# An antibody Fv against an SCP2 protein, swap by swap

A methionine on one of the target's helices lay against four aromatic side chains of the starting antibody. That target was an SCP2 sterol-binding domain-containing protein from Bacteroidota.

Target sequence: MDLTTATQKVQEKLQAAAGSLDATVKFVLGSEGTVFLNGNTNEVSNEDQDAQCTVMMEMADFHSMMDGDLNPMSAFMGGQMKIEGDMSVAMKLSSIFG

Starting Fv: VH: QVQLVQSGAEVKKPGASVKVSCKASGYDVTISSIHWVRQAPGQGLEWVGWIGFKWPFTFYAQKFRGRVTMTRDTSISTAYMELSRLRSDDTAVYYCARYLRLNKIFTFALDPWGRGTLVTVSS VL: QAVLTQPPSVSGAPGQRVTISCTGSSSYIGGEDGVHWYQQLPGTAPKLLIYENDKRESGVPDRFSGSKSGTSASLAITGLQAEDEADYYCQSADQYQLAPVFGGGTQLTVL

The methionine was Met77. Binder residues are labelled heavy or light and numbered sequentially along each chain; unlabelled residues are the target's. All structures and binding effects here came from calculation, not experiment.

## Step 1: heavy p.Phe57Gln and p.Phe106Asn

This pair was predicted to boost binding greatly and became the current lead. Heavy Gln57 kept the old ring's packing against Phe76 and Lys82, while its amide added a hydrogen bond to the Ile83 backbone. Heavy Asn106 gave up contact with Met73 and Met77. The new bond plausibly helped, but neither swap was tried alone.

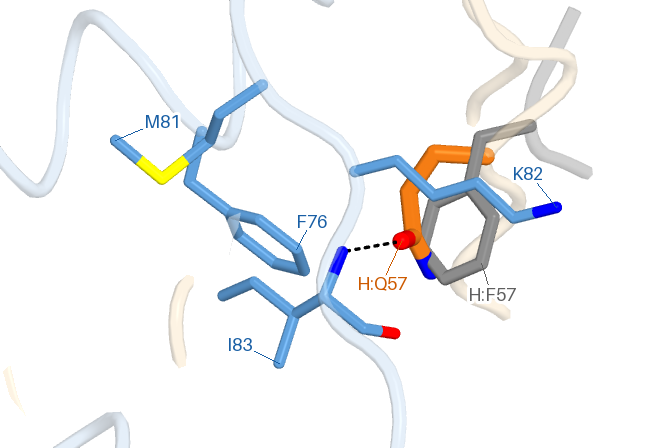
Heavy p.Phe57Gln, old side chain gray and new orange, with target Phe76, Lys82 and Ile83 in blue. In every panel, a dashed line is a polar contact in that particular model; a bond that most other predictions lack is treated as absent in the text.

## Step 2: heavy p.Ser32His, p.Ile105Gly, p.Asn106Asp and p.Phe108Leu

The calculation disfavored these swaps. Heavy Asp106 reached Leu70 and Ser74, but the smaller heavy Leu108 kept only Ser74, losing Met73 and Met77. That lost hydrophobic cover may have outweighed the gain.

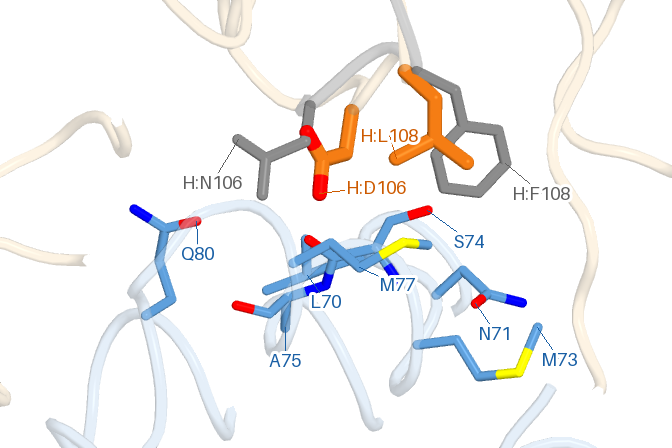
Heavy p.Phe108Leu and p.Asn106Asp near Leu70, Met73, Ser74 and Met77.

## Step 3: light p.Ala93Ser and p.Tyr96Phe

Predicted binding hardly moved, and the current lead stayed. Before and after, light position 93 only brushed Met73, and light 96 only brushed Met91.

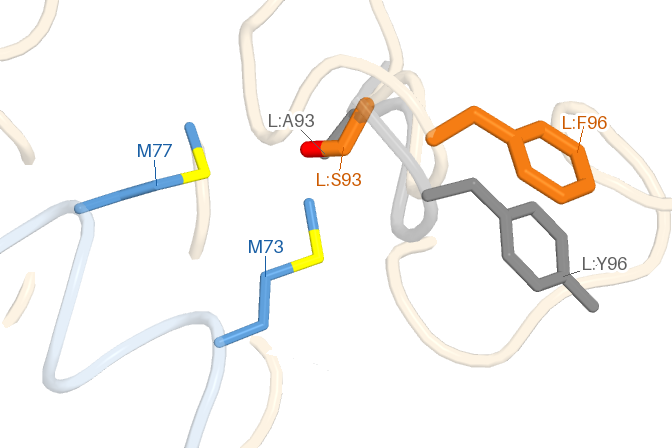
Light p.Ala93Ser and p.Tyr96Phe with Met73 and Met77.

## Step 4: heavy p.Ile31Asp, p.Ser33Asp, p.Arg101Tyr and p.Asn106Ser

This was a far poorer predicted binder, and it could not be placed reliably on the target. Heavy Ser33 had hydrogen-bonded to the Met77 and Gly78 backbone, and heavy Arg101 had formed a salt bridge with Asp61. Adding two acids while removing that positive charge may have been costly.

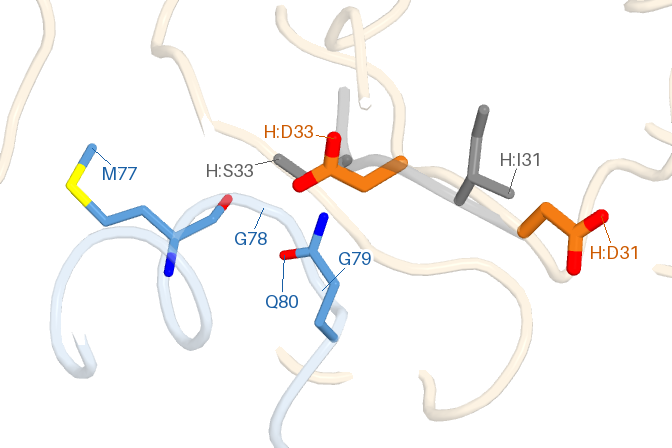
Heavy p.Ser33Asp and p.Ile31Asp with Met77, Gly78 and Gln80.

## Step 5: light p.Leu98Trp

This single swap was predicted to boost binding and was carried forward. The leucine had touched Met73, Phe76 and Met91; tryptophan kept those and extended to Pro72, Met87 and Ala90. Its broad indole ring apparently covered this hydrophobic, helical patch more fully. Light Ala93 also settled against Met73.

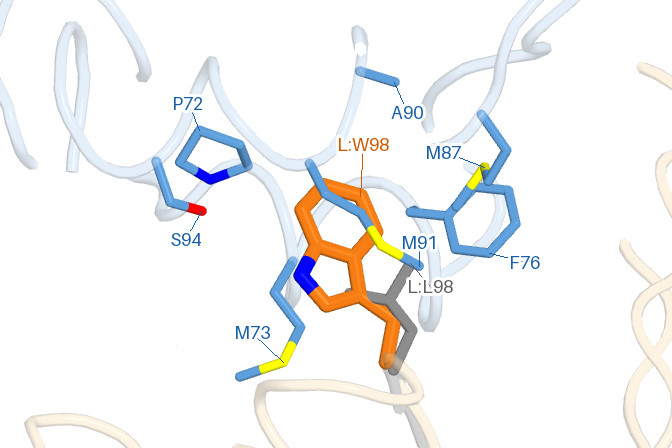
Light p.Leu98Trp among Pro72, Met73, Phe76, Met87, Ala90 and Met91.

## Step 6: heavy p.Trp55Tyr and p.Tyr99Phe; light p.Glu32Gly and p.Trp98Ile

The result was a poorer predicted binder. Heavy Tyr55 preserved the tryptophan's contacts and added a hydrogen bond to Glu58, while heavy Phe99 lost one to the Ser74 backbone. Light Ile98 retained only Met73 and Phe76, a plausible source of the decline.

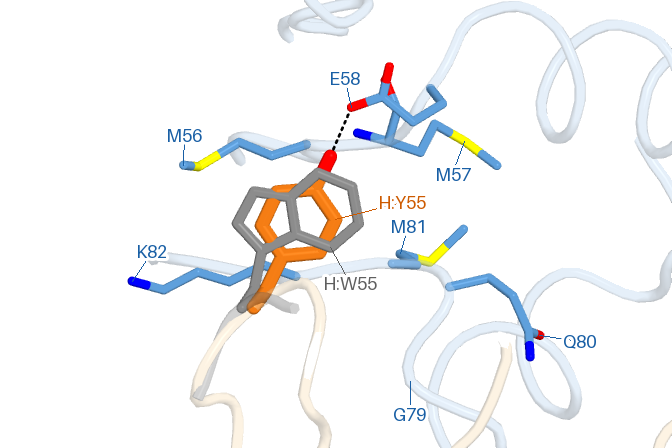
Heavy p.Trp55Tyr beside Met56, Glu58 and Lys82.

## Step 7: heavy p.Tyr99Leu, p.Arg101Lys, p.Lys104Asp and p.Phe108Leu

The calculation had no real preference, so the current lead stood. Both new leucines still lay against Met77, but the Asp61 salt bridge and hydrogen bonds to Ser74 and Gln80 disappeared. The contacts did not explain why this cost so little.

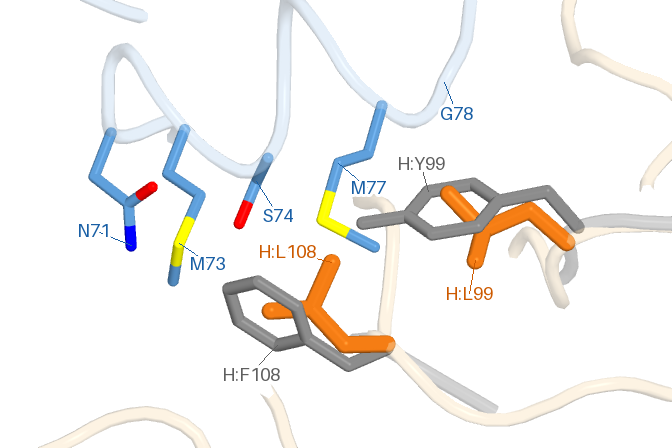
Heavy p.Phe108Leu and p.Tyr99Leu around Ser74, Met77 and Gly78.

## Step 8: heavy p.Ser32Arg, p.Tyr99His and p.Asn106Asp; light p.Gln95Ser

These swaps were predicted to diminish binding sharply. Heavy Asp106 added hydrogen bonds to Asn71 and Ser74, but heavy His99 lost Met77, and heavy Trp55 slipped off Met57. New polar bonds, which must compete with water, perhaps could not repay the lost packing.

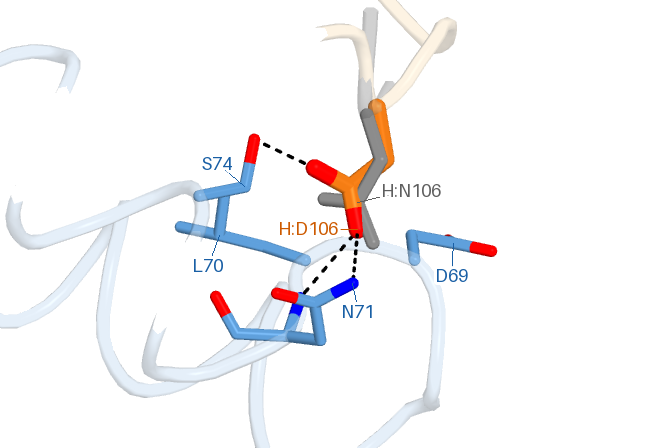
Heavy p.Asn106Asp beside Leu70, Asn71 and Ser74.

## Step 9: heavy p.Tyr99Phe

Predicted binding was essentially unchanged, and the swap was not kept. Removing the hydroxyl ended the bond to the Ser74 backbone, while the ring stayed against Met77 and Gly78. That bond therefore looked dispensable.

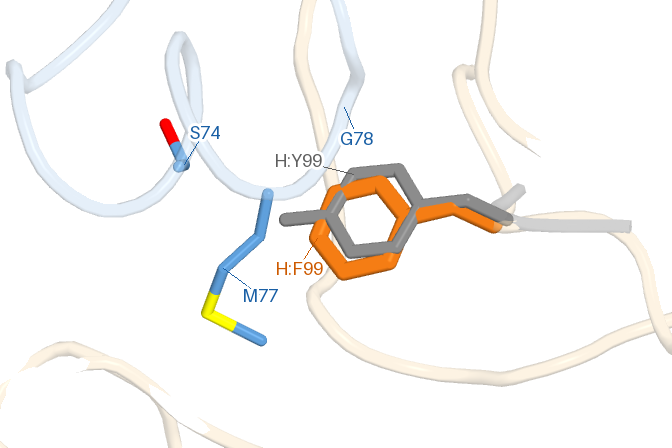
Heavy p.Tyr99Phe with Ser74, Met77 and Gly78.

## Step 10: heavy p.Lys104Asp; light p.Trp98Ile

The calculation strongly disfavored this pair. Heavy position 104 lost only a glancing contact with Asp69, whereas light Ile98 surrendered Pro72, Met87 and Ala90. Replacing the indole with a short, branched side chain seemed the likelier cause.

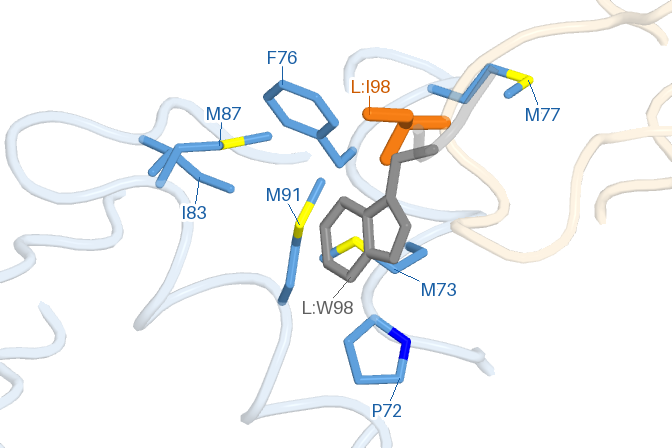
Light p.Trp98Ile facing Pro72, Met73, Phe76, Met87 and Met91.

## Step 11: heavy p.Ser33Met and p.His35Ile; light p.Ala93Trp and p.Trp98Tyr

A much poorer predicted binder emerged. Both heavy swaps removed hydrogen bonds to the Met77 backbone, which greasy side chains could not replace. Light Trp93 lost Met73, and light Tyr98 bonded to the Met87 backbone but left Pro72, Met73 and Ala90. Any of these losses could have contributed.

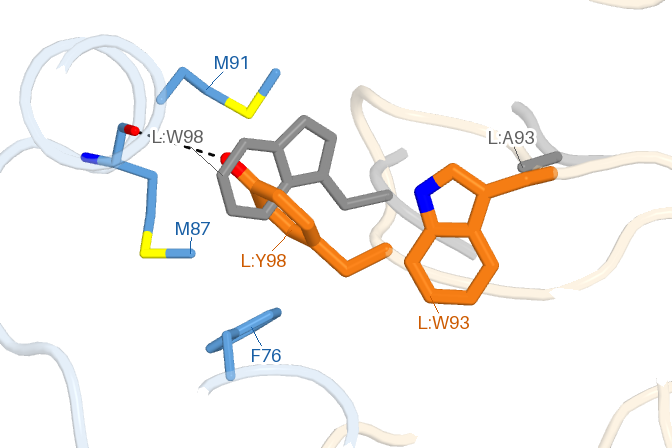
Light p.Trp98Tyr and p.Ala93Trp with Phe76, Met87 and Met91, the old binder overlaid on the new pose.

## Step 12: heavy p.Trp55Tyr and p.Tyr99Phe; light p.Gln97Leu and p.Trp98Ile

This set was predicted to diminish binding. Both heavy rings kept their packing partners. Light Ile98 touched Met73, Phe76 and Met77 but missed Pro72, Met87, Ala90 and Met91, again suggesting an underfilled patch.

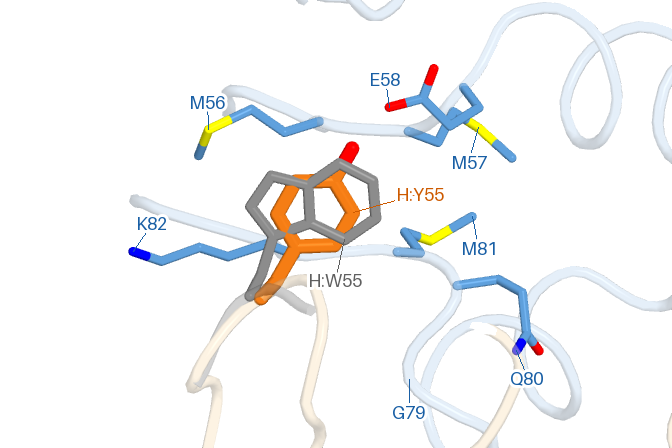
Heavy p.Trp55Tyr alongside Met56, Met57 and Gln80 to Lys82.

## Step 13: heavy p.Tyr99Phe and p.Lys104Asp

The prediction was about level, leaving the current lead in place. Heavy Phe99 held Met77 and Gly78, and heavy Asp104 made no lasting contact. Tolerance of that aspartate pointed to light p.Trp98Ile as the problem in step 10.

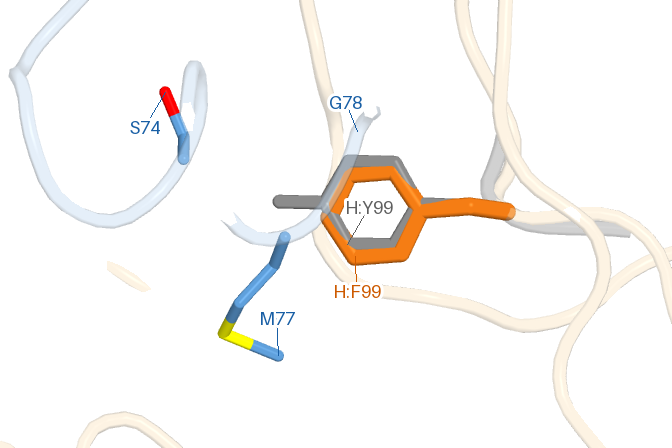
Heavy p.Tyr99Phe near Ser74, Met77 and Gly78.

## Step 14: heavy p.Ser32Gln and p.Trp55Ile; light p.Glu32Tyr and p.Trp98Lys

The calculation disfavored these swaps by a wide margin and gave no trustworthy arrangement of the complex. Two broadly packed tryptophans went at once, and a charged lysine probably suited the methionine-rich patch poorly.

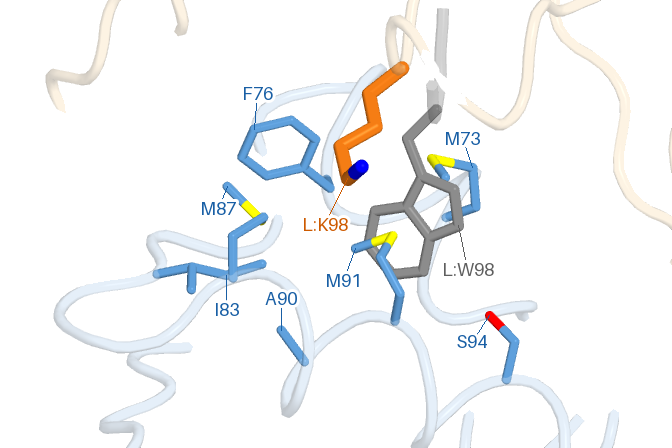
Light p.Trp98Lys with Met73, Phe76, Met87 and Met91.

## Step 15: heavy p.Ser32His and p.Arg101Lys; light p.Gln97Leu and p.Trp98Ile

This variant was a far poorer predicted binder. Heavy Lys101 lost the Asp61 salt bridge, although step 7 had tolerated that. Light Ile98 reached Met87 and Met91 this time but still missed Pro72 and Ala90. The contacts only partly explained so large a fall.

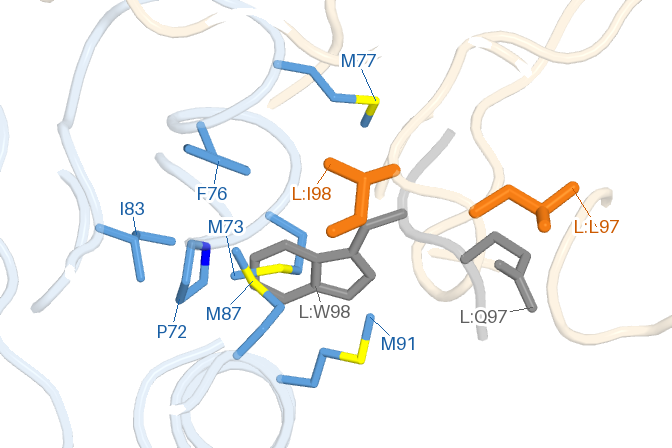
Light p.Trp98Ile and p.Gln97Leu with Pro72, Phe76, Met87 and Met91.

## Step 16: heavy p.Ile31Lys, p.Ser32Thr, p.Tyr99Phe and p.Phe108Asn

The calculation favored this set, which became the current lead. Heavy Asn108 gave up Met73 but kept Met77 and hydrogen-bonded to Ser74, whose bond to heavy position 99 was lost. Heavy Lys31 retained its backbone bond to Gln80, heavy Thr32 stayed marginal, and light Ala93 gained Met77. Pairing an amide with Ser74 may have helped, though only heavy p.Tyr99Phe had been tried alone, with little effect.

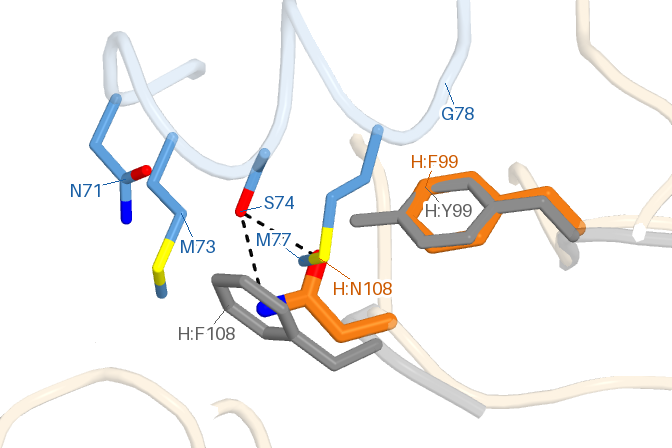
Heavy p.Tyr99Phe and p.Phe108Asn around Met73, Ser74, Met77 and Gly78.

## What this target wanted

The best design combined steps 1, 5 and 16 and was a far better predicted binder than the start.

Final Fv: VH: QVQLVQSGAEVKKPGASVKVSCKASGYDVTKTSIHWVRQAPGQGLEWVGWIGFKWPQTFYAQKFRGRVTMTRDTSISTAYMELSRLRSDDTAVYYCARFLRLNKINTNALDPWGRGTLVTVSS VL: QAVLTQPPSVSGAPGQRVTISCTGSSSYIGGEDGVHWYQQLPGTAPKLLIYENDKRESGVPDRFSGSKSGTSASLAITGLQAEDEADYYCQSADQYQWAPVFGGGTQLTVL

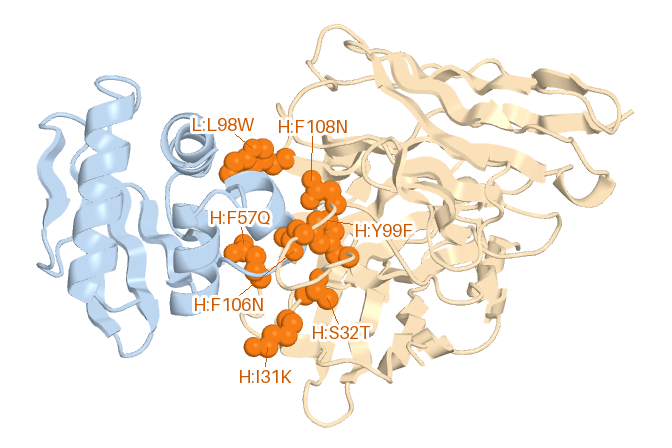
The final complex, target pale blue and binder pale orange, with side chains changed from the start as orange spheres.

The predictions most clearly favored tryptophan at light 98, spanning Pro72, Met73, Phe76, Met87, Ala90 and Met91. The favored design also kept heavy Trp55 across Met56, Met57 and Gln80 to Lys82, and heavy Trp50 on Phe76 and Met77. Heavy position 99 accepted tyrosine, phenylalanine or, amid other swaps, leucine, each offering Met77 a hydrophobic surface.

Around that packing, the predictions favored neutral polar side chains with specific partners: heavy Ser33 and His35 for the Met77 backbone, heavy Gln57 for the Ile83 backbone, and heavy Asn108 for Ser74, though none was tested alone.

They disfavored every set that replaced light Trp98, and those that put aspartate or methionine at heavy 33 or aspartate at heavy 106. Extra hydrogen bonds did not rescue variants that uncovered the patch beneath light Trp98.